# Mutations in a helical minibinder against a Legionella isomerase

The target is 5-carboxymethyl-2-hydroxymuconate Delta-isomerase from Legionella, and the sequence shown may be one domain of it. The binder is a 64-residue minibinder.

Target sequence: MPQLLLEYSANVIEKDKVTAVFPLLHAVLSQDLPAQLGNCKSRAVECKDYYIADGQPQQAFILVNLTILAGRSEETLQKVGEKLMAVLRQHFSASLNKLQLQIFLEIDVLEKRYFKITSAEPELKL

Starting binder sequence: SELTEEARESLENFLRMAAALLRSLAAAEDESDRELTLSVIADNIRSRGERMAEFRRRRAAQGQ

A model of the two together, with the target as the first chain:
């Protein structure tokens, strides 16, 4: 962990470059939680079936869920959240400008019961 | 010491992440994506300086 899930409505303009945001989000997580980069994992889900408020077609959403282990201060989580949101705001700026987009970030903290198996280590490239 | 090892691991993690950011910069297809990536790199460097200062403070406190 950290683990990111990014769900977005199918009308988002940047749909062909959604995953390009993940290296930028991982940089924030790696530096500012902090976290080991090798533990950061992200996935995106296009929502083809959705309904927002009163159903106007220009309405859009991006919902980001970050799951992390316990142990960070509230101040750290607030700063990380603000930096992640700044990256998301800029990456999805076309949708923000041309649609009625709402971007959300939720941070979930796991206290216990986290299990992990890793294959043989690949080389670190610099 | 444990703090020295932590500081070294922190540096290695930073260098790995910086390399990933350089790959993202090379892959950027338009000026907006390049500008965002450069701003993340700049923030990353700034935060690294703050992280180094924190290790120095903890080292000083440990030596009391």
């Amino acid at each position: 962990m950290p683990q990111l899930l990014l769900e977005y409505s199918a009308n988002v303009i940047e749909k062909d470059k959604v995953t390009a945001v993940f290296p930028l989000l991982h940089a924030v997580l790696s530096q500012d939680l902090p976290a080991q980069l090798g533990n950061c994992k992200s996935r995106a889900v296009e929502c083809k079936d959705y309904y927002i408020a009163d159903g106007q077609p220009q309405q859009a959403f991006i919902l980001v869920n970050l799951t992390i282990l316990a142990g960070r201060s509230e101040e750290t989580l607030q700063k990380v959240g603000e930096k992640l949101m700044a990256v998301l705001r800029q990456h999805f700026s076309a949708s923000l400008n041309k649609l009625q987009l709402q971007i959300f970030l939720e941070i979930d903290v796991l206290e216990k019961r986290y299990f992990k198996i890793t294959s043989a280590e690949p080389e670190l490239k610099l | 010491s444990e703090l020295t090892e932590e500081a070294r691991e922190s540096l290695e993690n930073f260098l790995r992440m910086a390399a990933a950011l350089l790959r993202s910069l090379a892959a950027a297809e338009d000026e907006s994506d390049r500008e965002l990536t450069l701003s993340v790199i700049a923030d990353n460097i700034r935060s690294r300086g703050e992280r180094m200062a924190e290790f120095r403070r903890r080292r000083a406190a440990q030596g009391q």

Everything here is computed, not measured: both the structures and the verdicts on binding come from a model's view of the interface.

The site is mostly helical. Pro23, Leu24, Ala27 and Leu37 give the target a greasy strip, edged by polar Ser30, Gln31 and Asp32. Loop residues Pro34, Ala35 and Gln36 lie alongside, as does Lys17 on another loop. Further helical residues, Lys79, Lys83, Val87, Gln90, His91 and Ser93, complete the surface.

Two binder helices cover it. On helix 1, Asn13 hydrogen-bonds to the target's Ser30 and to the backbone of Ala35 and Leu37, while Met17 and Leu21 sit against the greasy strip. On helix 2, Asp33 forms a salt bridge with the target's Lys17, Leu36, Thr37 and Val40 meet Leu24, Ser47 rests on Gln31, and Arg51 lies against Pro34.

Each mutant is compared with the parent sequence, meaning the best design so far.

## 1. Arg16 and Met17

Q: Suppose someone swapped in tyrosine in place of Arg16 and phenylalanine in place of Met17. Would that be an upgrade for binding?

A: No, a large downgrade, by prediction, so the parent sequence stays. Arg16 only grazes the target's Leu37 and Gly38, but Met17 nestles against Ala27 and Gln31. With both mutations, the model no longer places the binder with any confidence. Perhaps a rigid aromatic ring suits Met17's place less well than a flexible chain, though the pair cannot be separated.

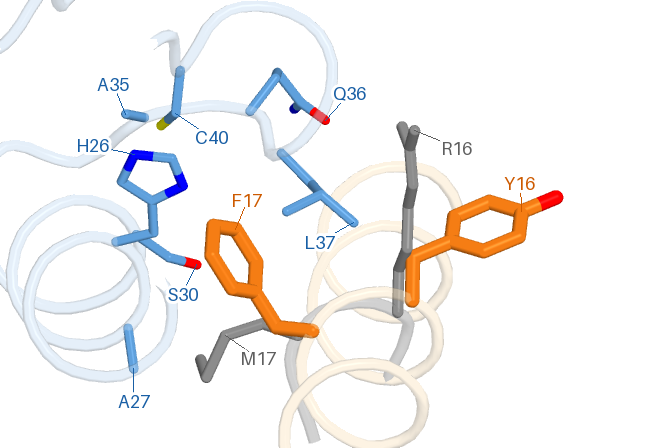
Phenylalanine in place of Met17 and tyrosine in place of Arg16, with the old side chains gray, the new ones orange and target residues including Ala27, Ser30 and Leu37 blue. The close-ups each come from a single predicted structure, whose polar contacts are dashed; the text follows the consensus of the predictions, so the two can differ.

## 2. Phe14, Arg16 and Ser47

Q: Does a mutant with tyrosine in place of Phe14, leucine in place of Arg16 and alanine in place of Ser47 compromise recognition of the target?

A: No, predicted recognition is essentially unaffected, and the parent sequence is kept. Phe14's light touch on the target's Gln31 disappears, Leu16 still brushes Leu37, and Ala47 still rests on Gln31 as serine did. Arg51 loses its contact with Pro34. The changes are modest in size, which may be why little moves.

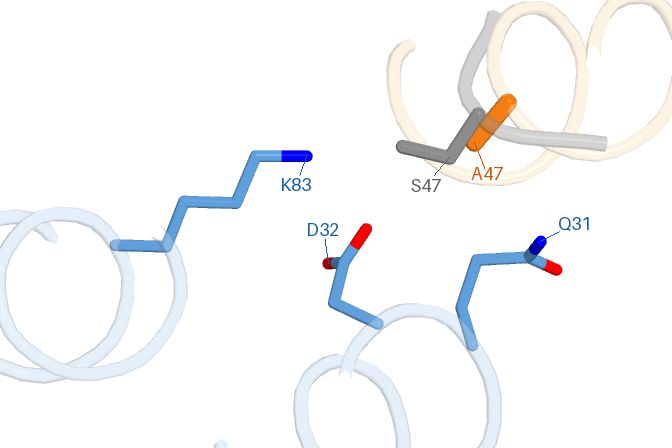
Alanine in place of Ser47, shown with the target's Gln31, Asp32 and Lys83.

## 3. Ser47 and Arg51

Q: What happens to binding of the target when the binder carries glutamate in place of Ser47 and histidine in place of Arg51?

A: Binding probably deteriorates, and the parent sequence stands. Glu47 gains a hydrogen bond to the target's Gln31 and salt bridges with Lys79 and Lys83, yet it also sits near Asp32, which carries the same negative charge. His51 loses Arg51's contact with Pro34. Repulsion from Asp32 may offset the new attractions, but the mutation at 51 could equally be responsible.

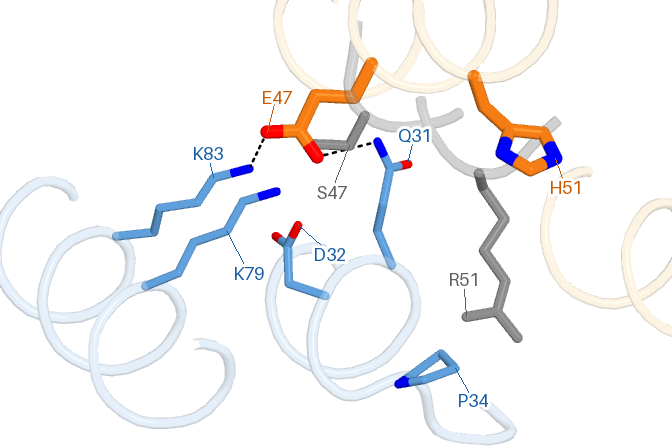
Glutamate in place of Ser47 and histidine in place of Arg51, with the target's Gln31, Asp32, Pro34, Lys79 and Lys83.

## 4. Arg16, Asp33 and Ser39

Q: True or false: lysine in place of Arg16, serine in place of Asp33 and threonine in place of Ser39 together strengthen binding to the target.

A: False; predicted binding is essentially unchanged, and the parent sequence carries on. Lys16 keeps the positive charge and a faint contact with the target's Leu37. Ser33 has no charge, so the salt bridge with Lys17 shrinks to a light touch. Thr39 loses a slight contact with Gln90. The model seems to set little store by that salt bridge here.

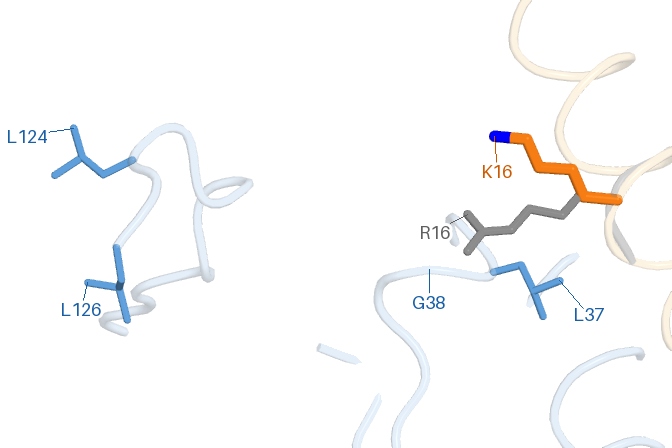
Lysine in place of Arg16, near the target's Leu37, Gly38, Leu124 and Leu126.

## 5. Leu21 and Asn44

Q: Suppose someone swapped in glutamine in place of both Leu21 and Asn44. Would that be an upgrade for binding?

A: No, a downgrade, and a large one in the model's estimate; the parent sequence remains. Leu21 lies against the target's Leu24 and Ala27, and Asn44 lightly meets Ala27 and Gln31. In the mutant, no dependable placement survives. Glutamine is polar, so it is probably a poor replacement for leucine beside greasy neighbors, though Asn44 changed as well.

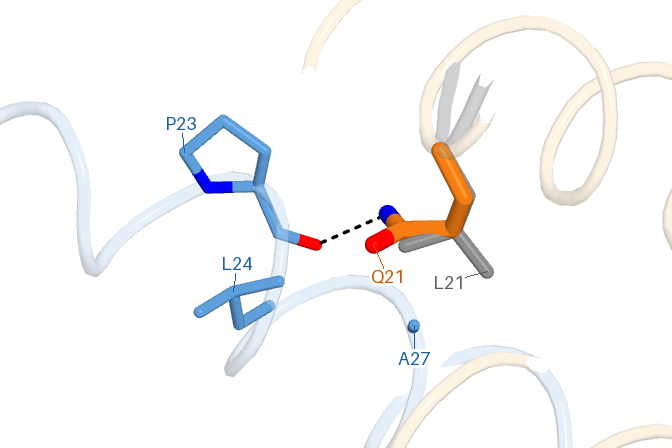
Glutamine in place of Leu21, with the target's Pro23, Leu24 and Ala27.

## 6. Ser32 and Arg51

Q: Does a mutant with phenylalanine in place of Ser32 and glutamine in place of Arg51 compromise recognition of the target?

A: No, recognition is predicted to stay about the same, and the parent sequence is retained. Phe32 settles against the target's Gln90, where serine barely reached. Gln51 trades the contact with Pro34 for a hydrogen bond to Gln31. Asn44 gains contact with Ala27, while Leu36 loses Val87. The gains and losses may roughly cancel.

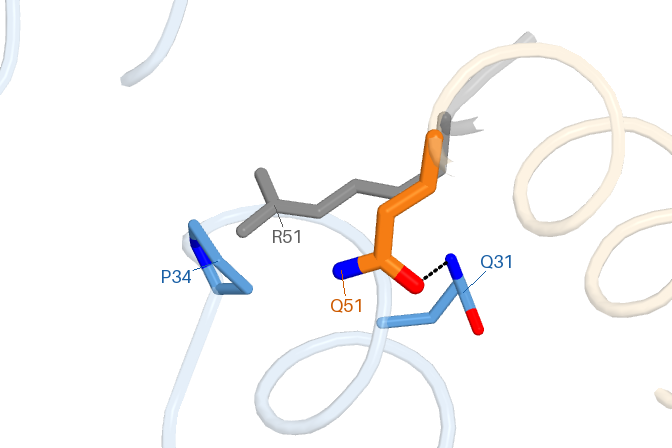
Glutamine in place of Arg51, with the target's Gln31 and Pro34.

## 7. Arg16, Ser32 and Thr37

Q: What happens to binding of the target when the binder carries glutamate in place of both Arg16 and Ser32, and isoleucine in place of Thr37?

A: Binding probably improves, by a clear margin, and this mutant becomes the new parent sequence. Glu32 now hydrogen-bonds to the target's Ser93, Ile37 stays against Leu24, and Glu16 still only skims Leu37. Phe14 gains contact with Gln31. Some contacts go: Asn13 with Ser30, Leu36 with Val87, and Ser47 with Gln31. Ile37 is greasier than threonine, which may suit Leu24, but the three mutations share the credit.

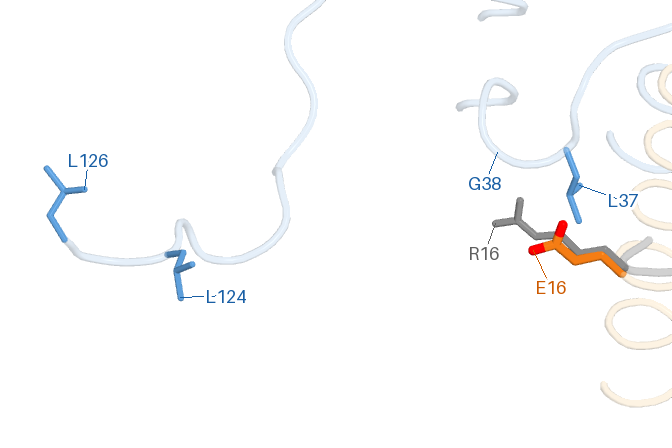
Glutamate in place of Arg16, near the target's Leu37, Gly38, Leu124 and Leu126.

## 8. Phe14 and Asn44

Q: True or false: serine in place of Phe14 and alanine in place of Asn44 together strengthen binding to the target.

A: False; binding is predicted to get weaker, and the parent sequence holds. Phe14 rests on the target's Gln31, and Asn44 on Ala27 and Gln31. Ser14 and Ala44 each manage only a faint touch on Gln31. Asn13 regains its hydrogen bond to Ser30, but Arg51 loses Pro34. Both new side chains are smaller, which probably leaves less surface in contact.

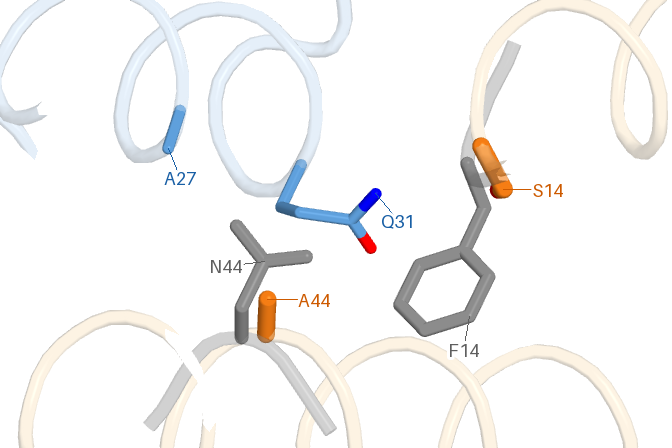
Alanine in place of Asn44 and serine in place of Phe14, with the target's Ala27 and Gln31.

## 9. Leu21, Glu32 and Leu36

Q: Suppose someone swapped in lysine in place of both Leu21 and Glu32, and methionine in place of Leu36. Would that be an upgrade for binding?

A: No, it is predicted to be a severe downgrade, and the parent sequence stays put. Leu21 sits on the target's Leu24 and Ala27, Glu32 hydrogen-bonds to Ser93, and Leu36 covers Leu24, Gln90 and His91. The mutant yields no convincing arrangement of the two proteins. A charged lysine among the greasy contacts of Leu21 is a likely contributor, but not an isolated one.

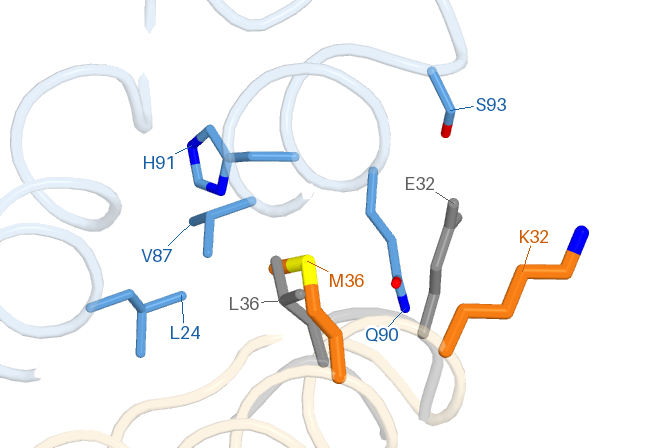
Methionine in place of Leu36 and lysine in place of Glu32, laid onto the earlier design's pose, with the target's Leu24, Val87, Gln90, His91 and Ser93.

## 10. Phe14, Leu36 and Val40

Q: Does a mutant with tryptophan in place of Phe14, lysine in place of Leu36 and glycine in place of Val40 compromise recognition of the target?

A: Yes, recognition is badly compromised, according to the model, and the parent sequence is unchanged. Phe14 touches the target's Gln31, while Leu36 and Val40 both meet Leu24. Once all three change, the predicted complex is no longer reliable. Lysine brings charge and glycine has no side chain, so greasy cover over Leu24 is probably lost. The part played by Trp14 is unknown.

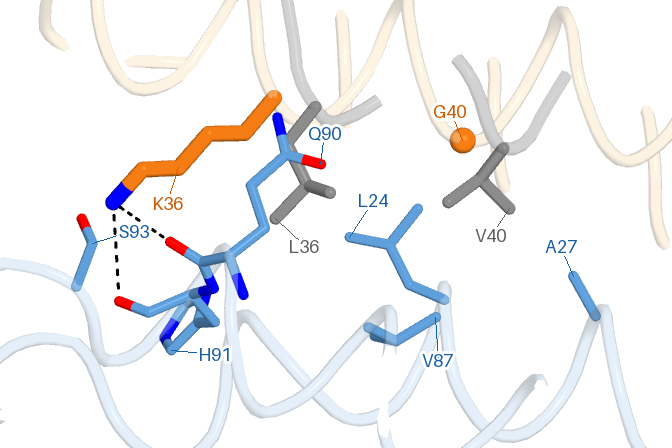
Lysine in place of Leu36 and glycine in place of Val40, with target residues including Leu24, Val87, Gln90 and His91.

## 11. Glu32, Glu35 and Ser47

Q: What happens to binding of the target when the binder carries alanine in place of Glu32, leucine in place of Glu35 and tryptophan in place of Ser47?

A: Binding probably deteriorates, so the parent sequence is kept. Ala32 cannot reproduce Glu32's hydrogen bond to the target's Ser93, and Leu35 drops a faint contact with Gln90. In this parent, Ser47 hydrogen-bonds to Asp32 and Lys83; Trp47 instead bonds to the backbone of Gln31 and lies against that residue. Phe14 loses Gln31. The lost polar contacts may outweigh what tryptophan adds.

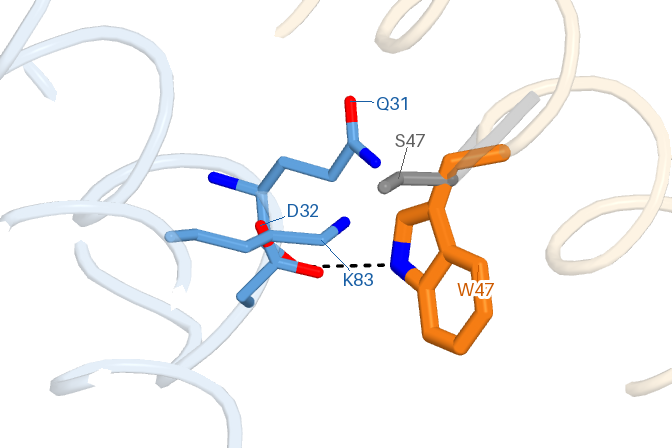
Tryptophan in place of Ser47, with the target's Gln31, Asp32 and Lys83.

## 12. Asp33, Glu35 and Val40

Q: True or false: serine in place of Asp33, arginine in place of Glu35 and isoleucine in place of Val40 together strengthen binding to the target.

A: False; predicted binding gets much weaker, and the parent sequence remains. Ser33 gives up the salt bridge with the target's Lys17, though the binder's Asp30 picks one up. Ile40 keeps Leu24 and adds Val87. Asn13 gains Ser30 and Asp43 gains Gln31, while Phe14 loses Gln31 and Ser47 loses its bonds to Asp32 and Lys83. With contacts both won and lost, the size of the drop is not really explained.

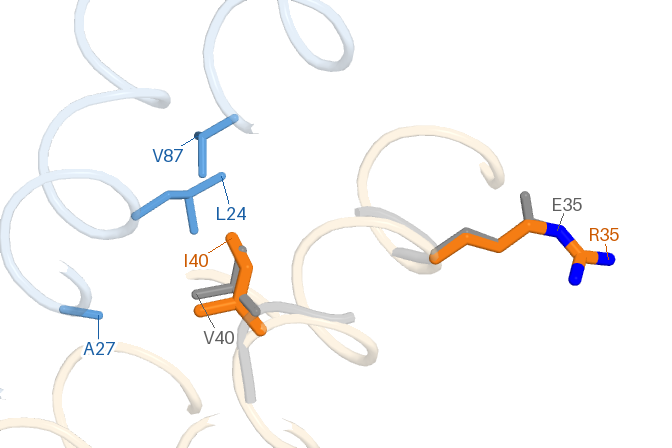
Isoleucine in place of Val40 and arginine in place of Glu35, with the target's Leu24, Ala27 and Val87.

## 13. Asn13, Met17 and Asn44

Q: Suppose someone swapped in tyrosine in place of Asn13, valine in place of Met17 and histidine in place of Asn44. Would that be an upgrade for binding?

A: No, a steep downgrade is predicted, and the parent sequence goes on. Asn13 hydrogen-bonds to the backbone of the target's Ala35 and Leu37 and rests on Gln36; Met17 meets Ala27; Asn44 meets Ala27 and Gln31. The model cannot dock this mutant with confidence. Tyrosine is much larger than asparagine and may not fit, but three contact positions changed together.

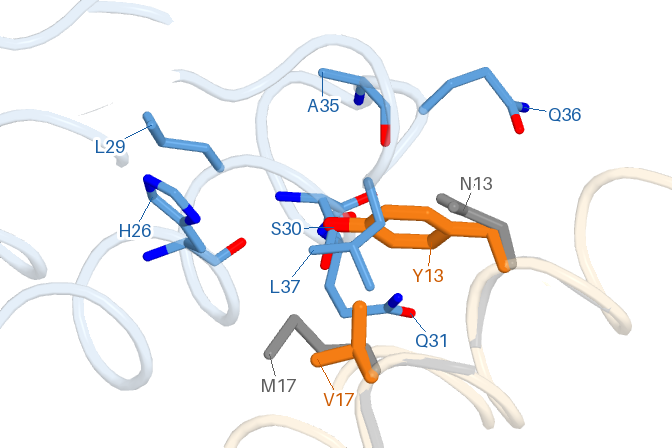
Tyrosine in place of Asn13 and valine in place of Met17, laid onto the earlier design's pose, with target residues including Ala27, Ser30, Ala35 and Leu37.

## 14. Asn13 and Leu21

Q: Does a mutant with arginine in place of Asn13 and phenylalanine in place of Leu21 compromise recognition of the target?

A: Yes, the model expects recognition to be strongly compromised, and the parent sequence is retained. Asn13's bonds to the target's Ala35 and Leu37 and Leu21's contacts with Leu24 and Ala27 all belong to a placement that is no longer trustworthy. Both newcomers are bulkier than what they replace, so crowding is a plausible cause. Phe21 is still greasy, which suggests that greasiness alone does not satisfy position 21.

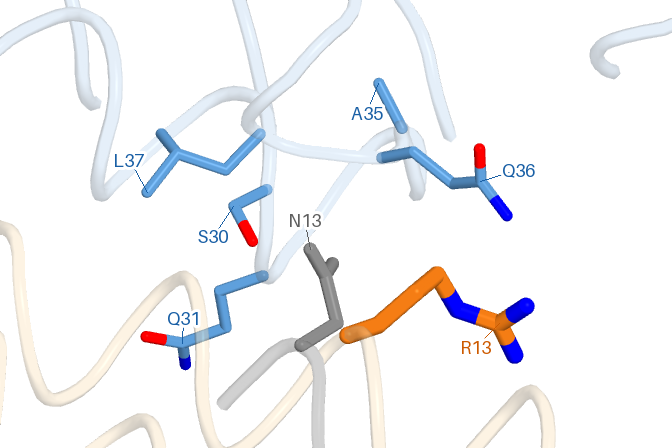
Arginine in place of Asn13, with the target's Ser30, Gln31, Ala35, Gln36 and Leu37.

## 15. Phe14 and Arg46

Q: What happens to binding of the target when the binder carries alanine in place of Phe14 and lysine in place of Arg46?

A: Binding probably deteriorates sharply, and the parent sequence stays. Ala14 no longer reaches the target's Gln31, and Ser47 loses its hydrogen bond to Asp32. Position 46 has no steady contact with the target before or after, and lysine keeps arginine's charge. The loss of phenylalanine's bulk is therefore the likelier cause, though not a proven one.

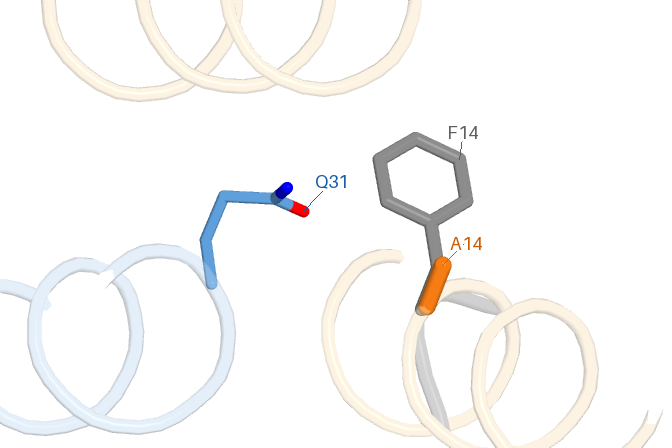
Alanine in place of Phe14, with the target's Gln31.

## 16. Asp43, Arg46 and Arg51

Q: True or false: glutamate in place of Asp43, leucine in place of Arg46 and isoleucine in place of Arg51 together strengthen binding to the target.

A: False; binding is predicted to be far weaker, and the parent sequence persists. Glu43 gains a salt bridge with the target's Lys83, and Asn13 and Met17 both gain Ser30. Against that, Ile51 loses Pro34, Phe14 loses Gln31, and Ser47 loses its bonds to Asp32 and Lys83. Leu46 makes no steady contact, as before. The new salt bridge evidently does not compensate, but the contacts do not single out a culprit.

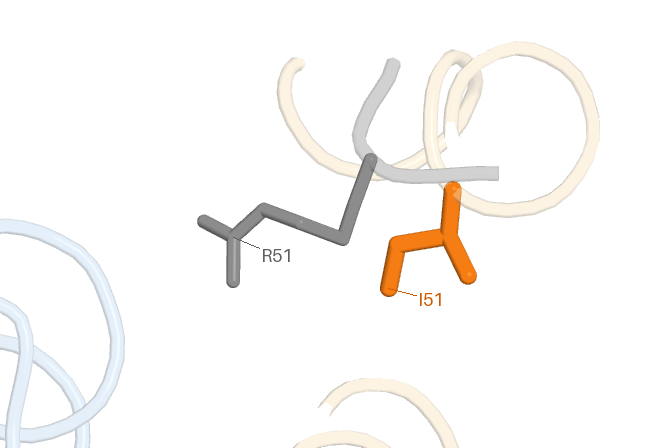
Isoleucine in place of Arg51, with the old binder laid onto the new pose and no target residue close enough to be drawn.

## 17. Asn13 and Ser24

Q: Suppose someone swapped in phenylalanine in place of Asn13 and threonine in place of Ser24. Would that be an upgrade for binding?

A: No, a major downgrade, as modelled, and the parent sequence is still the reference. Asn13 holds the backbone of the target's Ala35 and Leu37, while Ser24 only grazes Pro23. The mutant has no pose worth trusting. Phenylalanine is larger than asparagine and its side chain cannot make those hydrogen bonds, which probably matters more than the small change at 24.

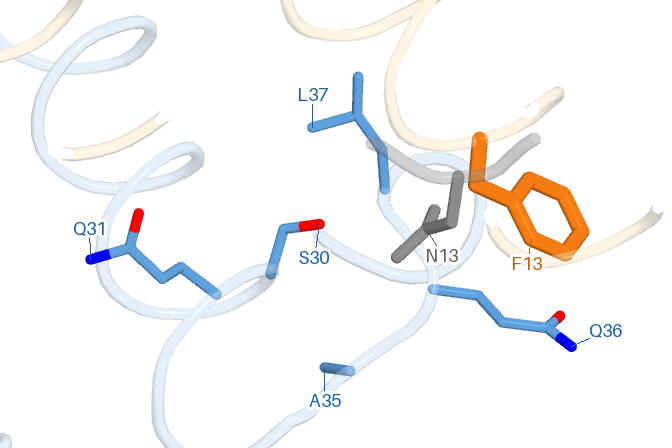
Phenylalanine in place of Asn13, with the target's Ser30, Gln31, Ala35, Gln36 and Leu37.

## 18. Asn13 and Ile37

Q: Does a mutant with glutamine in place of Asn13 and leucine in place of Ile37 compromise recognition of the target?

A: Yes, recognition is heavily compromised in the prediction, and the parent sequence survives. Yet Gln13 keeps the hydrogen bonds to the backbone of the target's Ala35 and Leu37, and Leu37 of the binder still meets the target's Leu24. The binder's Leu21 loses Ala27, and Asp43 gains Lys83. These contacts do not account for so large a drop; glutamine's extra length is one possible factor.

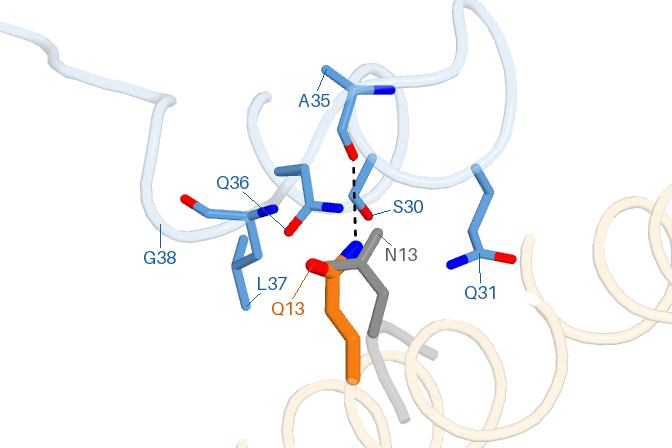
Glutamine in place of Asn13, with target residues including Ser30, Ala35, Gln36 and Leu37.

## 19. Thr4 and Ala20

Q: What happens to binding of the target when the binder carries serine in place of Thr4 and valine in place of Ala20?

A: Binding probably improves, and by a wide margin, so this mutant becomes the parent sequence. Position 4 has no steady contact with the target before or after. Val20 lightly touches the target's Pro23 and Leu37, which Ala20 did not. A slightly larger greasy side chain plausibly suits that spot, but so light a contact hardly explains so large a gain, and the mutation at 4 cannot be ruled out.

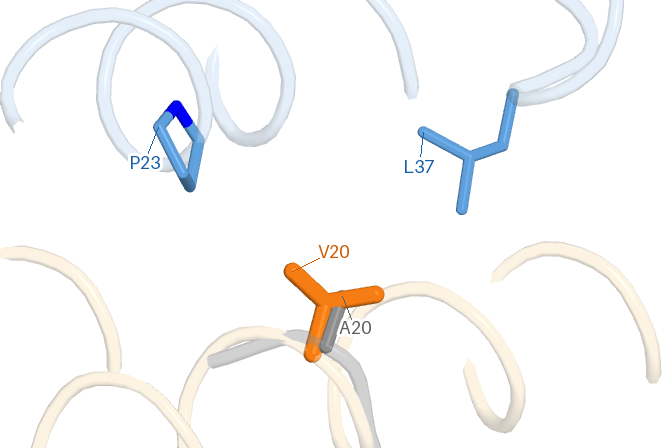
Valine in place of Ala20, with the target's Pro23 and Leu37.

## The overall best design

The last mutant is the best of all, predicted to be far better than the starting design. It carries serine at 4, glutamate at 16 and 32, valine at 20 and isoleucine at 37.

Final binder sequence: SELSEEARESLENFLEMAAVLLRSLAAAEDEEDRELILSVIADNIRSRGERMAEFRRRRAAQGQ

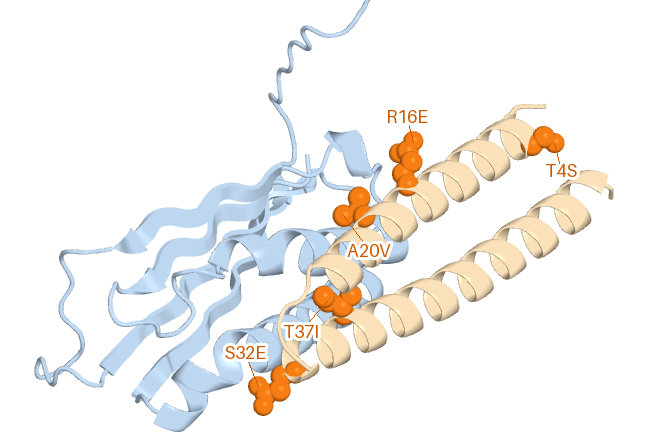
The whole final complex, with the target pale blue, the binder pale orange, and the side chains that differ from the start shown as orange spheres.

## What this target wants from a binder

Q: Which positions carry the interface, and what does each need?

A: The predictions favor a greasy core with polar contacts around it. Leu21, Leu36 and Val40 face the target's Leu24 and Ala27 region. Every mutant altering any of them is predicted to be far worse, even with greasy replacements, so leucine, leucine and valine look best left alone, although other mutations always came along. Met17 deserves the same caution. Isoleucine at 37 and valine at 20 belong to the improved designs.

Asn13 looks equally demanding: tyrosine, arginine, phenylalanine and glutamine all coincide with large predicted losses. Its compact side chain reaches the backbone of Ala35 and Leu37, and every replacement tried is larger. Position 14 seems to want an aromatic ring, since tyrosine is tolerated while serine and alanine accompany losses.

Around the edge, a small side chain suits position 47: alanine is neutral in company, whereas glutamate and tryptophan accompany losses. Glutamate at 32 fits beside Ser93. Position 16 tolerates leucine, lysine or glutamate. Arg51 may be replaceable by glutamine, but histidine and isoleucine appear in weaker mutants. Asp33's salt bridge with Lys17 has an uncertain value, because losing it is neutral in one mutant and part of a large loss in another.

What to avoid, then, is charge or missing bulk in the greasy core, oversized side chains at 13, and trust in a new salt bridge as compensation for contacts lost elsewhere.